Client: My target is the crossover junction endodeoxyribonuclease RusA from Kushneria konosiri. Its sequence is: MEAPAREGGPMITLSMPYPPSTNRLWRSARTNGKTKVLSSDEAKRFYSHAAVAIAEQGARGRKLAGPIEMTVTLYPRNRAKFDIDNRLKSLLDAFTKSAVWIDDSQVQRITVERAEEIVKEGRCIVTISTIGERS

My starting nanobody is: QVQLVETGGGLVQAGGSLRLSCAASGNISGILLRGWFRQAPGKQRELVAAINVNGTTYYADSVKGRFTISRDNTKGSVYLQMNSLKPEDTAVYYCAAGVAFITVSDVAYWGRGTQVTVSS

Computed backbone of the complex, before any changes:
């Protein structure tokens, strides 16, 4: 059975920097004699680059409303094994921070796949679309 | 700079079929979304179908089940197969490229358009 075109609203596809895994979002540091948990340098770099990419591609501030489906293709930077799903948090946070949608609770379906192609520094391709017509 | 050229438009009887082709030339790096818009006289230009670099597609409700978008990665061409055509499909069809097809102002590149006329 050939699947027809998926039903949905407007479609946007973005080229995004490679999101860090969840376990690399934080680091420990000492400040005033206390140990604190802070954003890692990798996380800071990602969110900065993501905000620029989202803005340059025209997606900042769109505030897409209603239910959203997201498709993510990850292009890893090497052949090391990794869990395919543990990079979603930083990606969702980046879209929320740039007001691409209103809130990440709008995302009703996520499809994530790992590409076989290796890309220097890694990257991902993200498609965001509304799920069907809703009133 | 990218140039888009449509071919395949024409006159066809209701119930017939046409296949539109869109060739792209120039530096297509940074293009993540290709598709087709149409504009009937006195109407706003509307998105008909789109396809992203990974094969994910979109179709307007009015054409679902009748139109199929596809691409040939080797040639860099995008096609719109239009079956079961109706007089309401009469419009100028424009090839489009960019990263977003939410509004017409989002489209980075347009073709010149090709007329499709469906007679009853």

Where does it sit?

Consultant: Against the target's β-sheet. Its CDR3 pairs backbone to backbone with target M11 and T13, CDR1 rests on the same strand, and CDR2 reaches across to target T73, Y75 and T127. Numbering is sequential along each chain, not by an antibody scheme. All structures and outcomes here are computed, with no binding measurements behind them.

Client: Round 1 is L32V/Y59G. Binder L32 lies against target T13, L14 and S15, while Y59 has no lasting contact. What happens?

Consultant: Predicted affinity falls, and the nanobody cannot be placed with confidence. Valine may be too short for that strand, or glycine may loosen the end of CDR2.

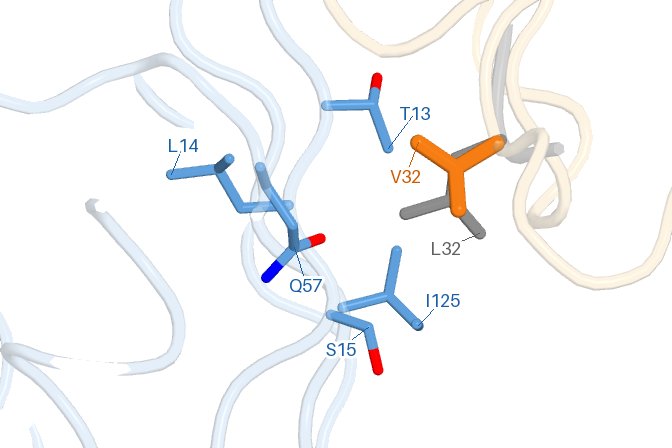
L32V beside target T13, L14 and S15, with the old side chain gray, the new one orange and target residues blue. Throughout, dashed lines are the polar contacts of just the one model drawn; the discussion ignores those that don't recur across predictions.

Client: Round 2 is N54G/Y58H, in CDR2. N54 hydrogen-bonds to target T73 and Y75, and Y58 covers target G8 and G9.

Consultant: This is predicted to weaken binding, and no reliable pose emerges. Glycine has no amide to offer those hydroxyls, a plausible cost, though histidine may contribute.

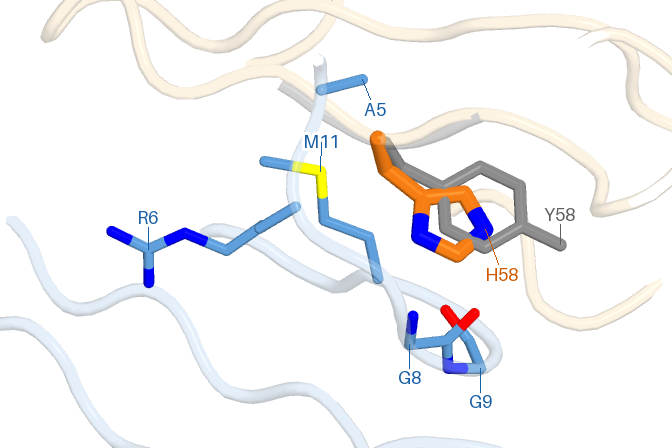
Y58H overlaid on the parent's pose, near target G8 and G9.

Client: Round 3 is A50S/T56H, also in CDR2. Both old residues graze target M11, and T56 also brushes target T71.

Consultant: Predicted affinity rises, so this becomes the parent sequence. H56 settles against M11 and T71, while S50 still only grazes M11. Binder N52 gains a hydrogen bond to target T13, although N54 loses its bond to target Y75 and I102 leaves target R62. The larger histidine may fill spare room, but neither mutation is tested alone.

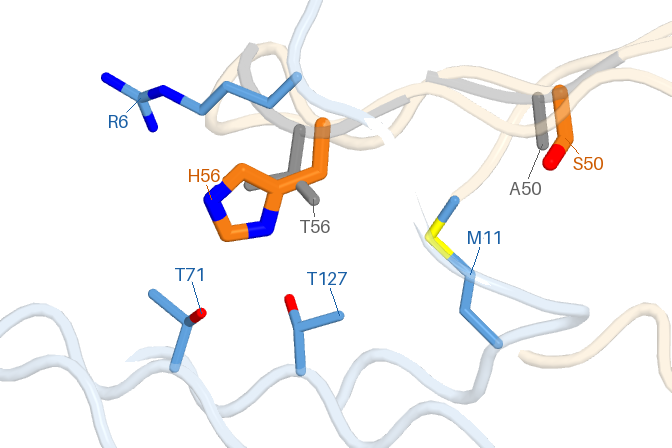
A50S/T56H with target M11 and T71.

Client: Round 4 is L33V/N52Y/Y58I. L33 touches target M11, N52 hydrogen-bonds to target T13 and T127, and Y58 now lies on target G9 and P10.

Consultant: Predicted affinity decreases sharply, leaving no dependable pose. Tyrosine may be too bulky where a small polar residue meets two threonines, though the other mutations could also matter.

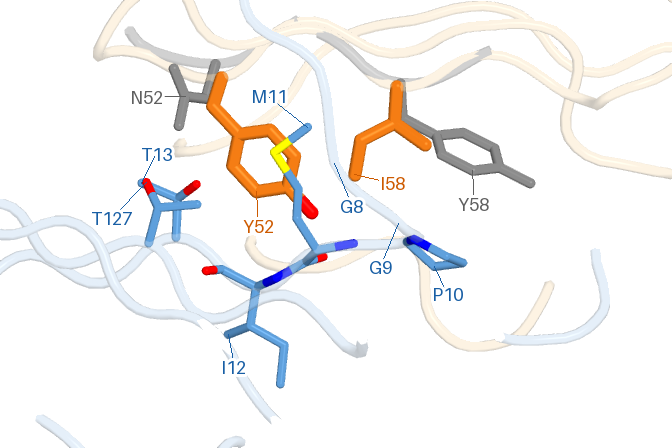
N52Y/Y58I on the parent's pose, with target G9, P10, T13 and T127.

Client: Round 5 is N54D/F101E/D106E. N54 now only skims target T73, Y75 and I125. In CDR3, F101 has a backbone hydrogen bond with target M11, and D106 a salt bridge with target R62.

Consultant: By the model, this is far less likely to bind, and its placement is uncertain. Two added carboxylates may be costly to draw out of water.

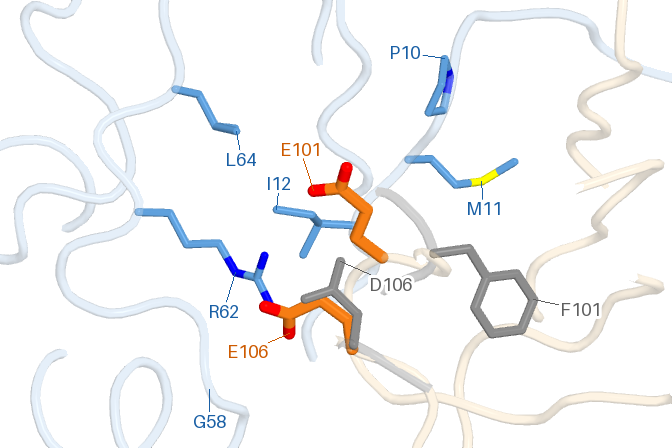
F101E/D106E on the parent's pose, near target M11, I12 and R62.

Client: Round 6 is Y58L/F101M/D106E. The old residues meet the target at G9 and P10, the M11 backbone, and R62, respectively.

Consultant: These mutations are expected to hurt badly. No trustworthy pose shows why, but two aromatic rings are gone, and glutamate keeps the charge while changing its reach.

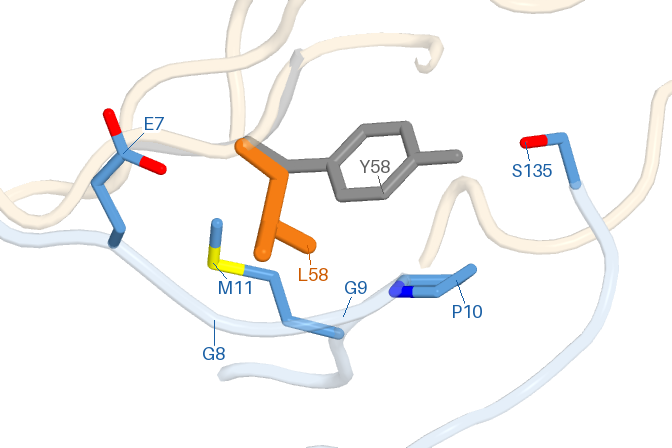
Y58L on the parent's pose, beside target G9 and P10.

Client: What about round 7, Y58V/Y59L/D106R? Y58 covers target G9 and P10, Y59 has no regular partner, and D106 pairs with target R62.

Consultant: Predicted affinity falls steeply, with no settled pose. Arginine would face another arginine, so repulsion is a likely contributor.

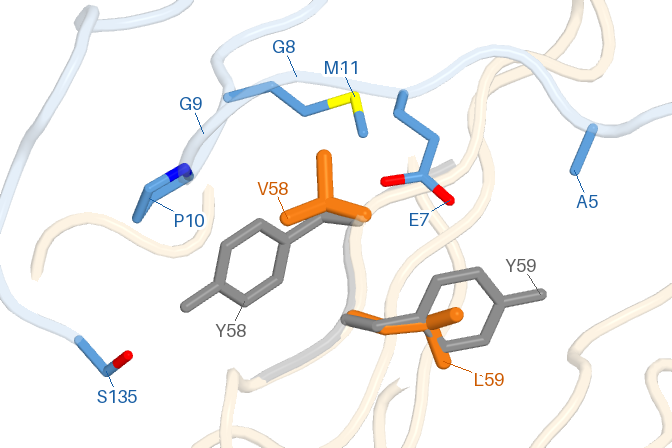
Y58V/Y59L on the parent's pose, near target G8, G9 and P10.

Client: Round 8 is L32N/N52D. L32 rests along target T13 to S15. N52 touches target M11 and hydrogen-bonds to T13 and T127.

Consultant: The pair is predicted to strengthen binding and joins the parent sequence. N32 hydrogen-bonds to target S15 and the T13 backbone. D52 keeps the T127 bond and touches T13 without bonding to it. Binder N54 regains its bond to target Y75, and V53 again rests on target I125. Small polar groups seem to suit this hydroxyl-rich surface, though the credit cannot be divided.

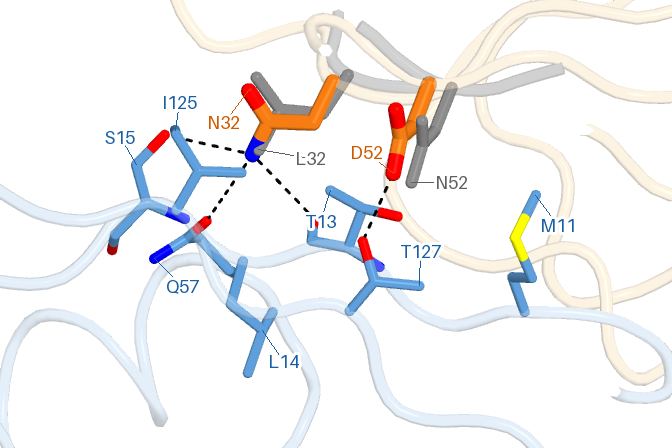
L32N/N52D with target T13, S15 and T127.

Client: Round 9 is N54F/Y58N/A100I. N54 bonds to target T73 and Y75, Y58 lies on target G9 and P10, and A100 in CDR3 touches target I12.

Consultant: There is a large decrease in predicted affinity, and no convincing pose. Phenylalanine cannot make N54's hydrogen bonds, which may matter, but three simultaneous mutations leave the cause open.

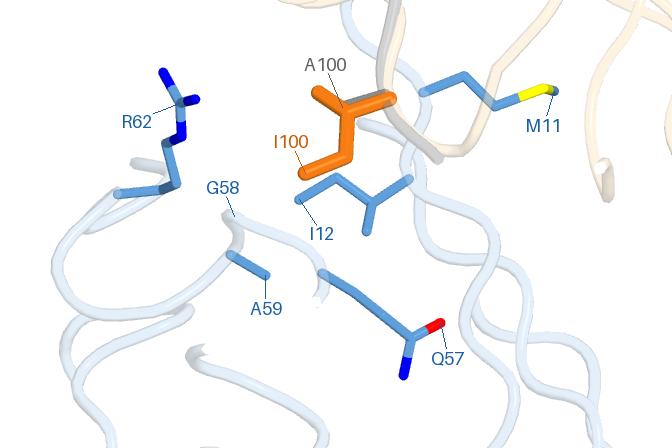
A100I among target I12, G58, A59 and R62.

Client: Round 10 is Y58L/D106N, changing the ring on target G9 and P10 and the acid paired with target R62.

Consultant: Binding is predicted to weaken greatly, and the interface is unresolved. Asparagine keeps aspartate's size without its charge, so the salt bridge may matter, although Y58L confounds that reading.

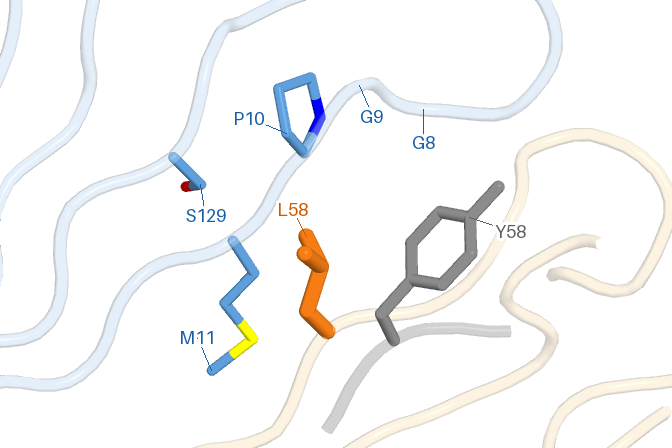
Y58L beside target G9, P10 and M11.

Client: Round 11 is Y58L/I102M. Y58 has the same partners, and I102 in CDR3 nestles against target P10, M11 and I12.

Consultant: Predicted affinity drops a long way, without a clear pose. Flexible methionine may fit this hydrophobic patch less well than branched isoleucine, or leucine at 58 may be responsible.

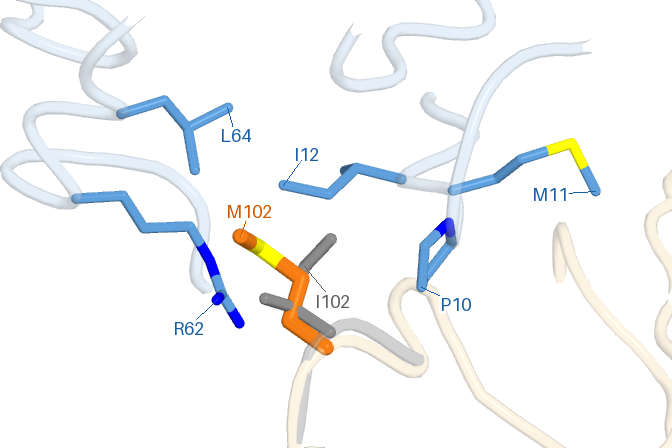
I102M on the parent's pose, with target P10, I12 and R62.

Client: Round 12 is S50A/N54F/V99A. S50 grazes target M11, and N54 bonds to target T73 and Y75. V99 pairs with the target T13 backbone and touches Q57.

Consultant: The model makes this much less likely to bind and gives no firm placement. N54F is again a suspect, while alanine at 99 could keep the backbone bond but lose the Q57 contact.

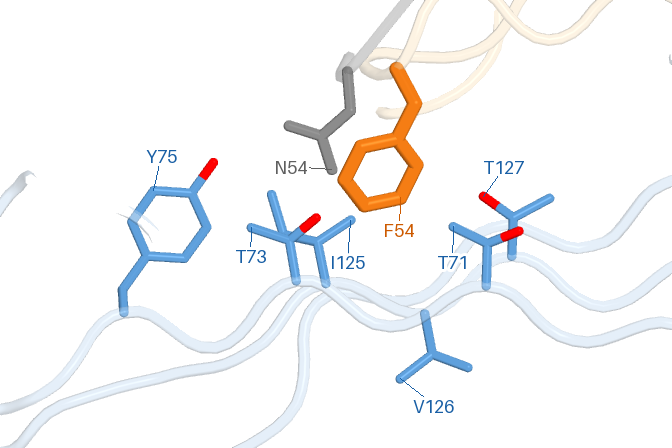
N54F near target T73, Y75 and I125.

Client: Round 13 is Y58R/D106E. The old contacts are again target G9 and P10 for Y58, and target R62 for D106.

Consultant: Predicted affinity decreases markedly, with no reliable contacts to inspect. Every variant carrying D106E has fared poorly, hinting that length matters as well as charge, but it always comes with other mutations.

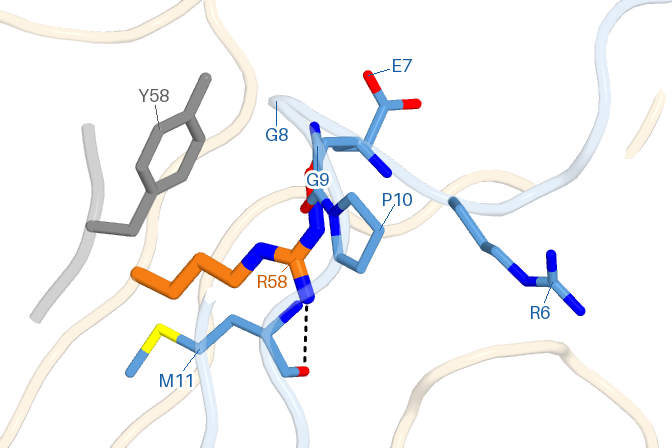
Y58R near target R6, E7, G9 and P10.

Client: Round 14 is A100Y/F101Q. A100 touches target I12, and F101 pairs with the target M11 backbone.

Consultant: This is expected to hurt considerably, and the pose is in doubt. Tyrosine may crowd I12. Glutamine can make the same backbone bond, so any cost there may lie in how CDR3 holds its shape.

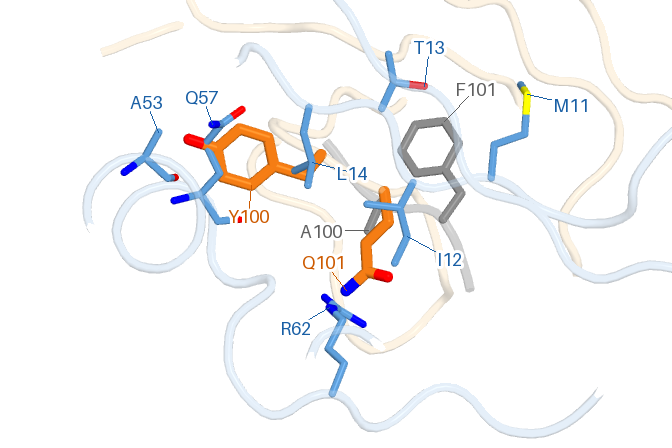
A100Y/F101Q on the parent's pose, with target M11, I12 and Q57.

Client: Round 15 is S50A/Y58N/A100I. S50 skims target M11, Y58 covers target G9 and P10, and A100 meets target I12.

Consultant: Predicted affinity increases, giving a new parent sequence. I100 reaches target I12, G58, A59 and R62, N58 hydrogen-bonds to the target G9 backbone, and A50 remains marginal. Binder H56 gains a hydrogen bond to target E113, while L33 picks up target I12 and I102 regains R62. Isoleucine plausibly fills space that alanine leaves empty. Round 9 also has Y58N/A100I, so its loss points to N54F, serine at 50, or both.

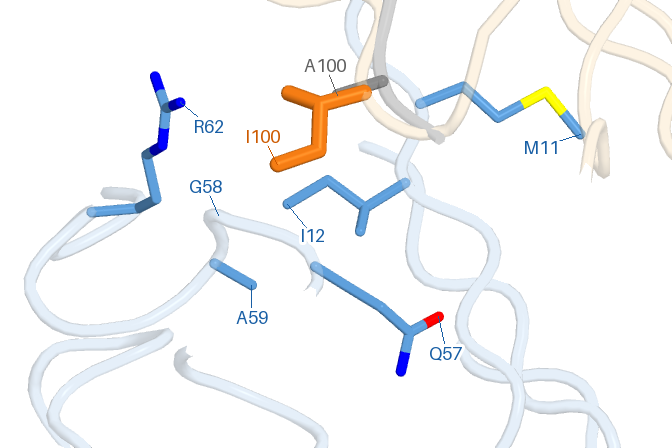
A100I with target I12, G58, A59 and R62.

Client: Round 16 is A50S/F101Y. A50 lightly touches target M11, and F101 bonds to that residue's backbone.

Consultant: Predicted affinity falls heavily, with no credible pose. The contacts do not explain such a large effect from two added hydroxyls. Serine appears in earlier parent sequences, which casts suspicion on F101Y without isolating it.

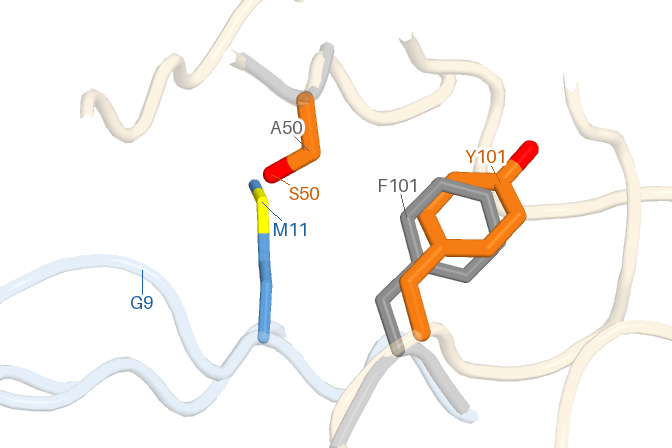
A50S/F101Y on the parent's pose, near target G9 and M11.

Client: Which design comes out best?

Consultant: The one from round 15, carrying L32N/N52D/T56H/Y58N/A100I. Its predicted affinity is far above the starting design's, and its modelled interface is moderately confident. Its sequence is: QVQLVETGGGLVQAGGSLRLSCAASGNISGINLRGWFRQAPGKQRELVAAIDVNGHTNYADSVKGRFTISRDNTKGSVYLQMNSLKPEDTAVYYCAAGVIFITVSDVAYWGRGTQVTVSS

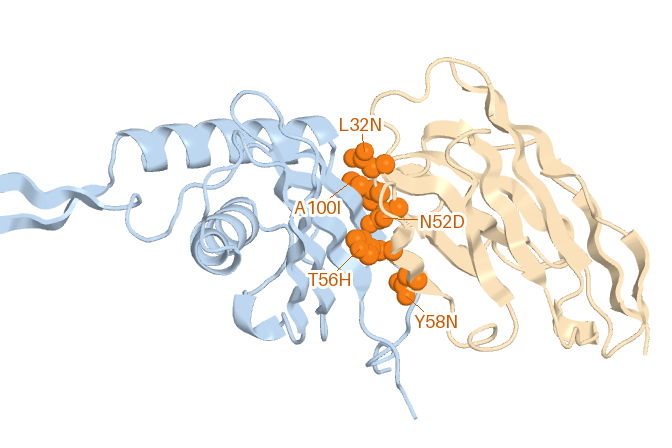
The final complex, with the target pale blue, the binder pale orange and side chains that differ from the start as orange spheres.

Client: So what does this target want from a binder?

Consultant: The predictions favor a CDR3 that pairs with the target strand through the backbones of V99 and F101, sets branched hydrophobic side chains at 100 and 102 around target I12, and offers aspartate at 106 to target R62. They favor small hydrogen-bonding residues against the target's hydroxyls and exposed backbone: N32 for target T13 and S15, D52 for T127, N54 for T73 and Y75, and N58 for G9. Binder H56 spans target T71 and E113, while L33 and V53 add hydrophobic contact.

They disfavor variants that replace N54, F101 or D106, put aromatic bulk at 52 or 100, or place an aliphatic side chain at 58. Since every round changes several residues, these are preferences inferred from combinations.